User: My target is a fungal mitochondrial 10 kDa heat shock protein: MSTTLKSIKSLAPLLDRVLVQRVKMEAKTASGIFLPESSRKELNEARVLAVGPGGLDKDGKRVACGVKVGDKVLIPQYGGSPIKVGDEEFSLFKDHDILAKINE

The starting minibinder is: SEYGRRHERAMDEFVRVAQLRDEGRIDEALRRADRFERRARRAARADPGRAEPEIGYARLMRDVREELEEIRRARAAQ

Modelled complex:
């Protein structure tokens, strides 16, 4: 069940959290019918929209996240915390749960 | 897909505004956010059913523009 927020100003990722949005892969028809995606269901491409300041290591030193705003990344199909803001749905992932950065 | 490309373009504009904010380029971010919001309103008037990606992101962009205006006001008060 996703959390719904009134404004994106209410959301700043903490510690090592990263806000992403999955890349849309299909157009909706005028009736809203989607076709199912292909057989690859475990990994998704996403764009990083916001990044927390980074977590702390054992010594309390700040460790920056491995991604930055604008990066394209691979994330698991499952996981993350869904967050709806207005009409858009996002996912909040920990930095270490992001599988890869796609270099463009 | 055409919808996918339009959604990705809207997302890219939002990202660019967020990057400018993080770089401290507040006036540039504001101009870009305002331009996007105006374009989204025009698209919604011209073809409401086909402007869904732009409309969704315009609401998010409005929130960021308001944040940027607060930042600019805070800087002017210093």
């Amino acid at each position: 069940m996703s959390t719904t927020l009134k404004s994106i100003k209410s959301l700043a990722p903490l510690l090592d959290r990263v806000l992403v949005q999955r890349v849309k892969m299909e157009a909706k028809t005028a009736s809203g019918i989607f076709l199912p995606e292909s057989s690859r269901k475990e990994l998704n491409e996403a764009r990083v929209l916001a990044v927390g300041p980074g977590g702390l290591d054992k010594d309390g030193k700040r460790v920056a996240c491995g991604v930055k705003v604008g990066d394209k990344v691979l994330i698991p199909q499952y996981g993350g915390s869904p967050i709806k803001v207005g009409d858009e749905e996002f996912s909040l992932f920990k930095d270490h749960d992001i599988l890869a950065k796609i270099n463009e | 897909s055409e919808y996918g490309r339009r959604h990705e373009r809207a997302m890219d504009e939002f990202v660019r505004v967020a990057q400018l904010r993080d770089e401290g380029r507040i006036d540039e971010a504001l101009r870009r956010a305002d331009r996007f919001e105006r374009r989204a309103r025009r698209a919604a008037r011209a073809d409401p059913g086909r402007a869904e990606p732009e409309i969704g992101y315009a609401r998010l962009m409005r929130d960021v523009r308001e944040e940027l205006e607060e930042i600019r006001r805070a800087r002017a008060a210093q």

How does it sit?

Expert: Binder helix 1 lies against the target's Gln21, Lys24, Arg47 and Val69, while helix 3 meets target Ser7 to Lys9 and the Val85 to Phe90 region. All structures and binding changes here are computed, not measured.

User: How does histidine 7 to arginine alter target recognition?

Expert: His7 touches target Lys24 and hydrogen-bonds to Glu88. Predicted recognition improves, making this the working design. Arg7 rests against Glu88 and hydrogen-bonds to the target's Arg22 backbone. Its reach probably helps, although two salt bridges disappear elsewhere.

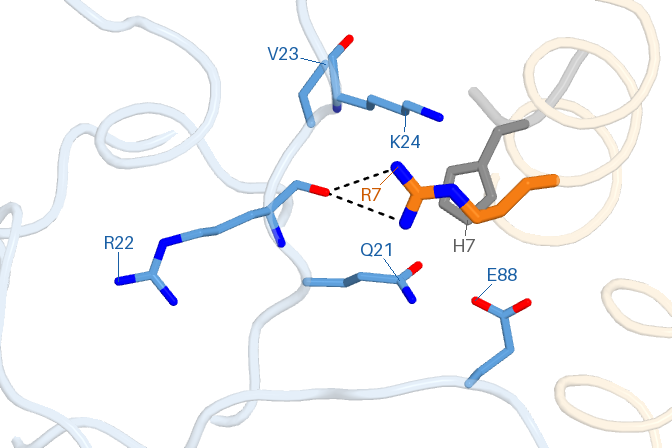
Histidine 7 (gray) to arginine (orange), with target Arg22, Lys24 and Glu88 (blue). The close-ups each come from a single predicted structure, whose polar contacts are dashed; the discussion ignores those that don't recur across predictions.

User: Would aspartate 22 and isoleucine 71, both to alanine, be a gain or a loss?

Expert: Asp22 grazes target Val69; Ile71 has no stable target contact. A large predicted loss, with no reliable pose. Ile71 might support the binder's fold, but neither mutation is isolated.

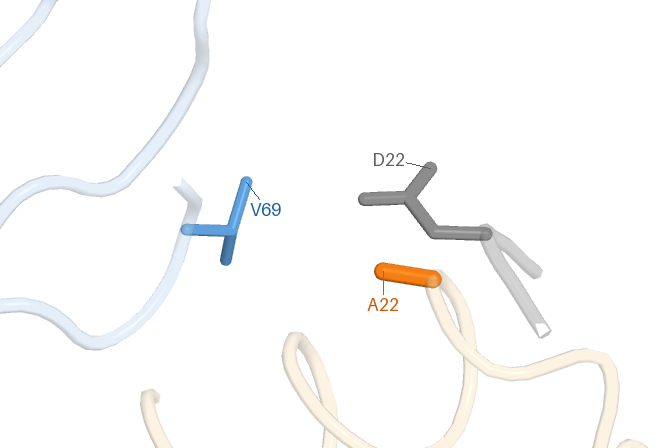
Aspartate 22 to alanine, beside target Val69.

User: What's the verdict on methionine 11 to isoleucine?

Expert: Met11 lies against target Gln21 and Arg47. Unfavorable: much weaker predicted binding, without a clear placement. Branched isoleucine may fit poorly where flexible methionine can follow the surface.

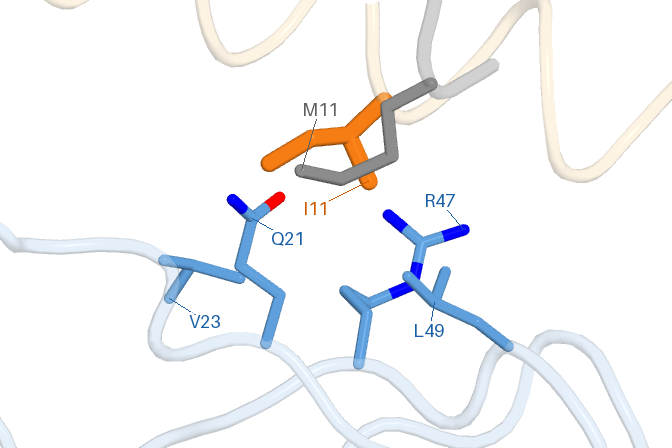
Methionine 11 to isoleucine, near target Gln21 and Arg47.

User: Does phenylalanine 14 to isoleucine make a weaker binder?

Expert: Phe14 touches target Leu49. Yes, far weaker in the prediction, with docking uncertain. A smaller hydrophobic side chain may not fill the ring's space.

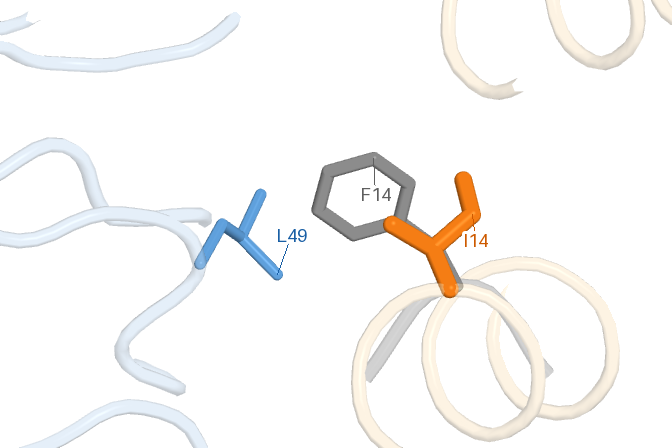
Phenylalanine 14 to isoleucine, overlaid on the earlier pose by target Leu49.

User: I'm considering alanine 18 to glycine, with leucine 60 and glutamate 66 both to arginine. Worth it?

Expert: Ala18 brushes target Val69, Leu60 nestles among target Ile8, Val85 and Phe90, and Glu66 pairs with target Lys9. Probably not; predicted binding falls sharply. No dependable pose emerges. Charge in a hydrophobic patch, repulsion from Lys9 or a loosened helix could each contribute.

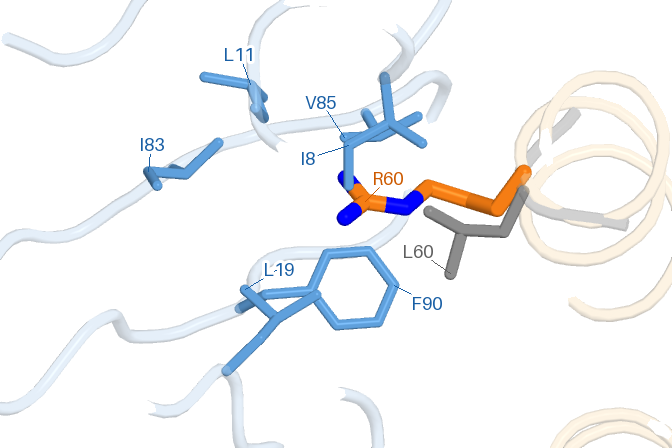
Leucine 60 to arginine, overlaid on the earlier pose by target Ile8, Val85 and Phe90.

User: How does recognition change with arginine 7 to histidine, aspartate 63 to glutamate and glutamate 66 to valine?

Expert: Arg7 bonds to target Arg22's backbone, Asp63 to target Ser7 and the Ile8 and Lys9 backbone, and Glu66 pairs with Lys9. Predicted recognition worsens greatly. The pose is unresolved, perhaps because several polar anchors change together.

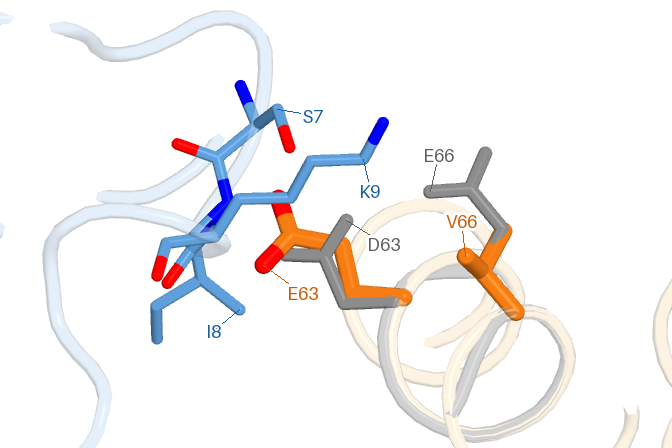
Aspartate 63 to glutamate and glutamate 66 to valine, overlaid on the earlier pose by target Ser7 to Lys9.

User: Is arginine 7 to serine a gain or a loss?

Expert: Arg7 reaches target Arg22 and Glu88. A large predicted loss, leaving no trustworthy pose. Serine is probably too short to span that gap.

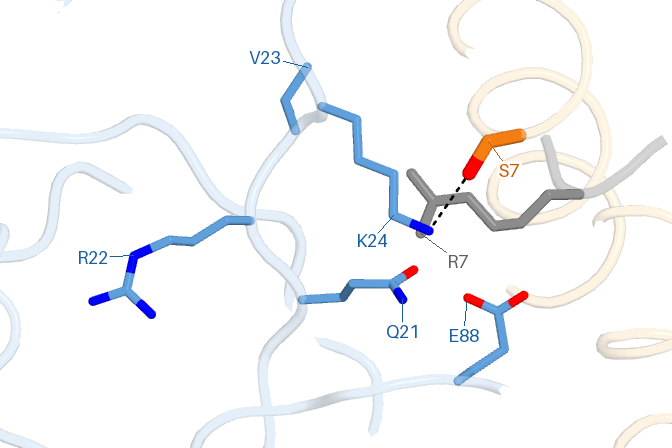
Arginine 7 to serine, near target Arg22 and Glu88.

User: And the verdict on arginine 7 to lysine?

Expert: The same contacts are at stake. Unfavorable: weaker predicted binding, with placement uncertain. Positive charge alone seems insufficient, suggesting that arginine's broad hydrogen-bonding tip matters.

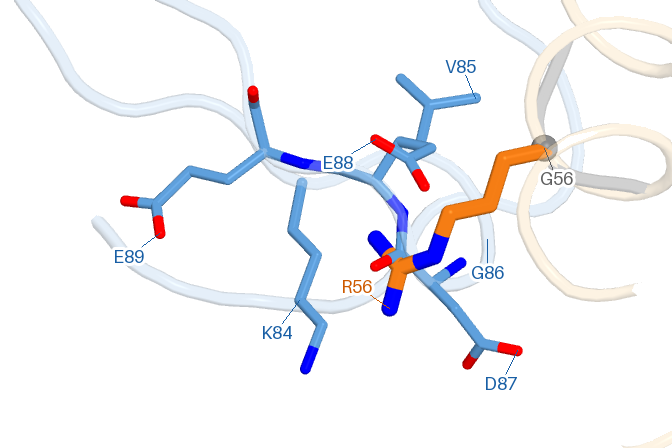
Arginine 7 to lysine, near target Arg22 and Glu88.

User: Would glycine 56 to arginine weaken binding?

Expert: Gly56 skims target Val85 and Glu88. Yes, binding is predicted to weaken. Without a reliable pose, contacts cannot explain why.

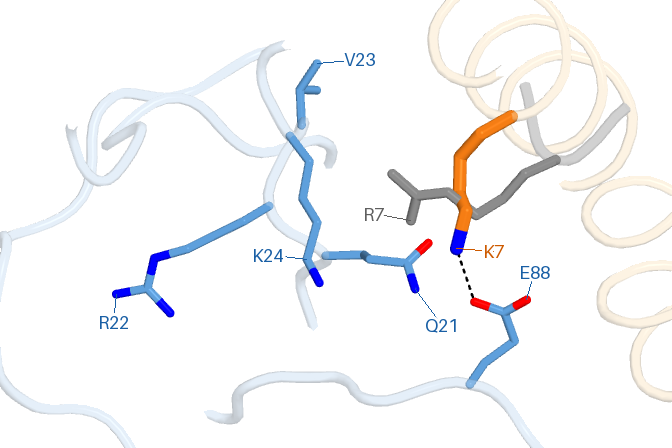
Glycine 56 to arginine, overlaid on the earlier pose by target Val85, Asp87 and Glu88.

User: Is it worth combining tyrosine 3 to arginine, methionine 11 to aspartate and glutamate 52 to tyrosine?

Expert: Tyr3 hydrogen-bonds to target Glu88, Met11 covers target Gln21 and Arg47, and Glu52 abuts the target's like-charged Asp87. Probably not; predicted binding drops steeply. Docking is unclear, and lost methionine packing is one possible cause.

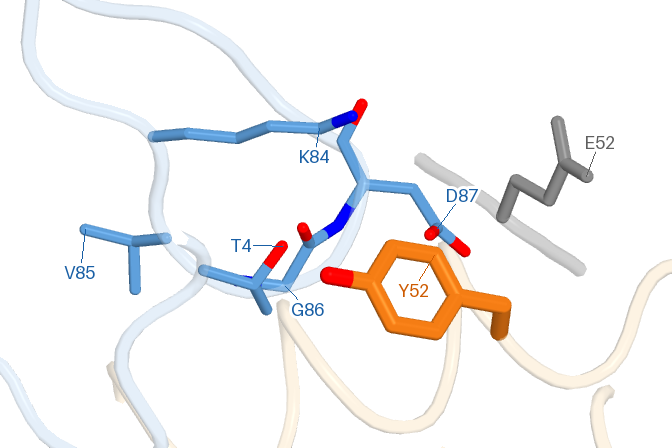
Glutamate 52 to tyrosine, overlaid on the earlier pose by target Asp87.

User: How do arginine 7 to methionine, phenylalanine 14 to isoleucine and glutamine 19 to asparagine affect recognition?

Expert: Arg7 and Gln19 bond to the target backbone at Arg22 and Val69 respectively; Phe14 meets target Leu49. Predicted recognition is far worse, with no settled pose. Ile14 already hurt alone, and lost hydrogen bonds may add to that.

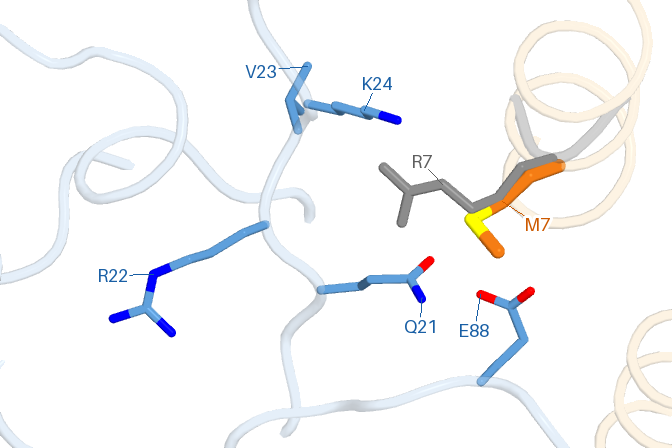
Arginine 7 to methionine, overlaid on the earlier pose by target Arg22 and Glu88.

User: Gain or loss for alanine 18 to leucine, arginine 32 to glutamate and glycine 56 to arginine?

Expert: Ala18 grazes target Val69, Gly56 skims target Val85 and Glu88, and Arg32 has no lasting contact. A large predicted gain, and all three enter the working design. Leu18 meets target Leu49, which binder Phe14 leaves. Arg56 bonds to target Asp87's backbone and forms a salt bridge with Glu88, while Glu32 stays off the interface. Since Arg56 hurt alone, the gain apparently needs at least one companion, plausibly Leu18 with its hydrophobic packing.

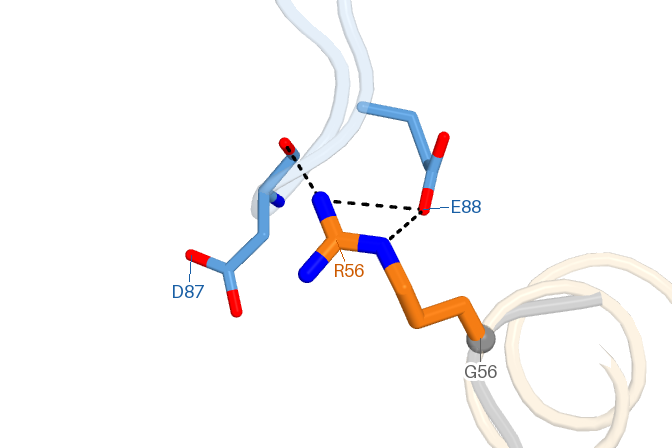
Glycine 56 to arginine by target Asp87 and Glu88, with the old binder overlaid on the new pose.

User: What's the verdict on aspartate 22 to glutamate with tyrosine 57 to histidine?

Expert: Asp22 brushes target Val69; Tyr57 hydrogen-bonds to target Gln21. Unfavorable: much weaker predicted binding and no convincing pose. Histidine may fall short of Gln21, though either mutation could be responsible.

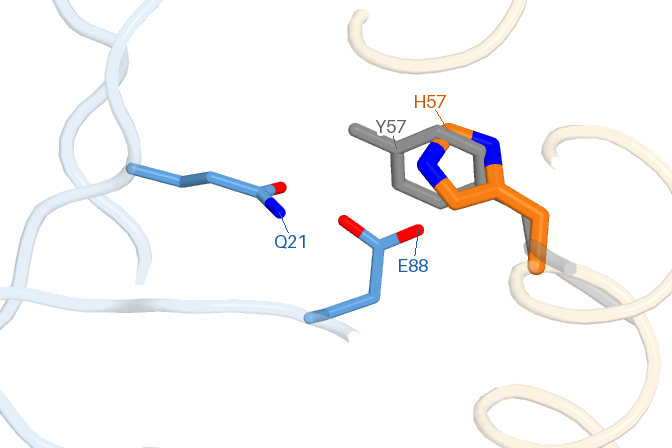
Tyrosine 57 to histidine, near target Gln21 and Glu88.

User: Is binding weaker with arginine 7 to lysine, methionine 11 to arginine and leucine 60 to glutamate?

Expert: Arg7 now holds the target backbone at Arg22 and Val23, Met11 covers target Gln21, Val23 and Arg47, and Leu60 touches target Glu88 and Phe90. Yes, far weaker as modelled, with placement unresolved. Both new charges may spoil packing and repel their like-charged target neighbours.

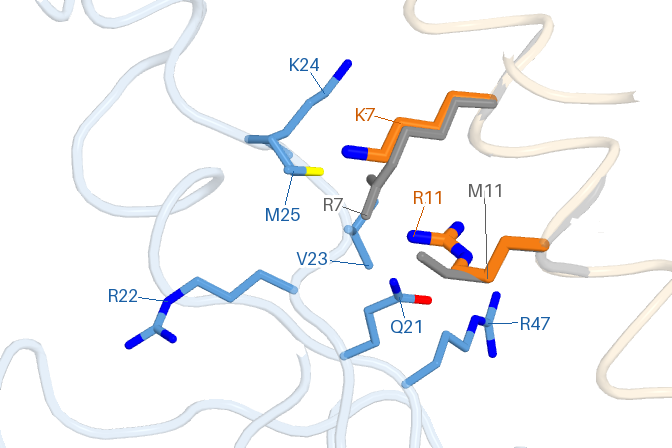
Methionine 11 to arginine and arginine 7 to lysine, overlaid on the earlier pose by target Arg22, Val23 and Arg47.

User: Aspartate 22 to alanine with glutamate 52 to leucine: a worthwhile step?

Expert: Asp22 only grazes target Val69, and Glu52 now lacks a steady partner. Probably, yes; a gain is predicted, and both join the working design. Ala22 settles against Val69 and Leu52 makes no stable contact, while binder Arg56 loses its polar bonds. A small nonpolar residue may suit valine, which would point to Ala71 in the earlier loss, but the backgrounds differ and Ala22 is never tested alone.

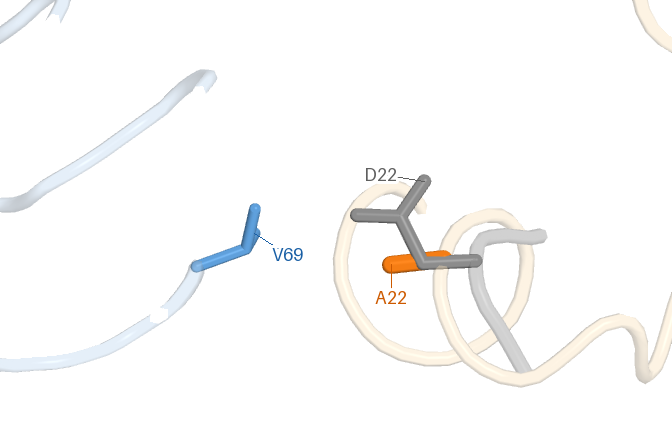
Aspartate 22 to alanine, beside target Val69.

User: How do aspartate 12 to methionine and leucine 60 to phenylalanine alter recognition?

Expert: Asp12 forms a salt bridge with target Arg47; Leu60 contacts target Val85, Glu88 and Phe90. Predicted recognition worsens greatly. Both replacements keep those neighbours, but Met12 cannot pair charges, and binder Arg59 loses its bridge to target Asp87. Those losses or the ring's bulk may outweigh new bridges from binder Arg7 and Arg56 to Glu88.

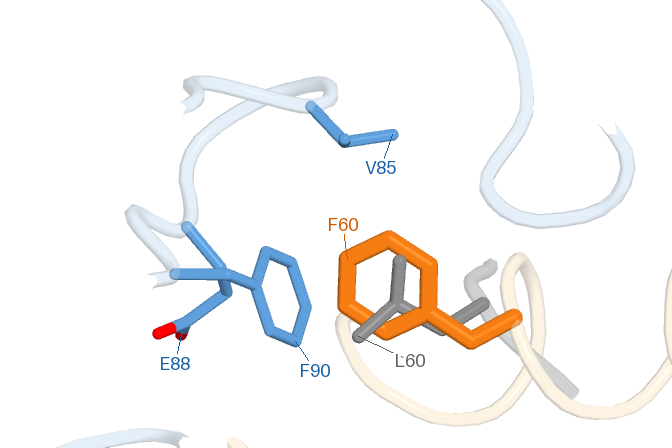
Leucine 60 to phenylalanine, near target Val85, Glu88 and Phe90.

User: Which design comes out best?

Expert: The working design with Arg7, Leu18, Ala22, Glu32, Leu52 and Arg56, predicted to bind far better than the start: SEYGRRRERAMDEFVRVLQLRAEGRIDEALREADRFERRARRAARADPGRALPEIRYARLMRDVREELEEIRRARAAQ

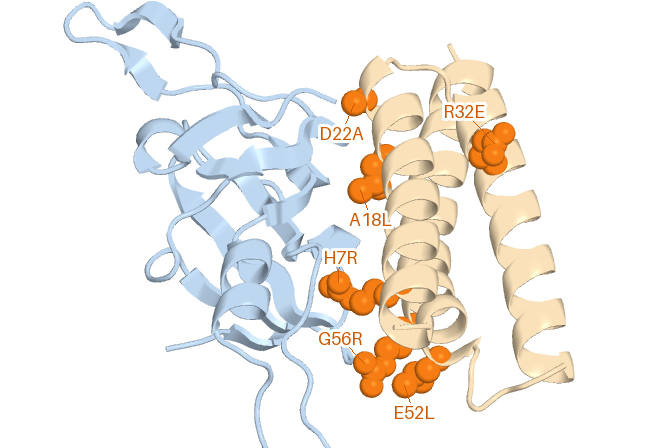
The final complex, with the target pale blue, the binder pale orange and mutated side chains as orange spheres.

User: What does this target want from a binder?

Expert: On binder helix 1, the predictions favor Arg7 reaching the target backbone, flexible Met11 and acidic Asp12 at target Arg47, and nonpolar Leu18 and Ala22 against target Leu49 and Val69. On helix 3, they favor Tyr57 bonding to target Gln21, Leu60 on target Val85 and Phe90, Arg59 pairing with target Asp87, and acidic Asp63, Glu66 and Glu70 around target Ser7 and Lys9. Binder Arg56 is favored only in combination.

They argue against replacing binder Arg7 or putting isoleucine at 11 or 14. Charge or extra bulk at 60 also looks best avoided, though that evidence comes only from combined mutations.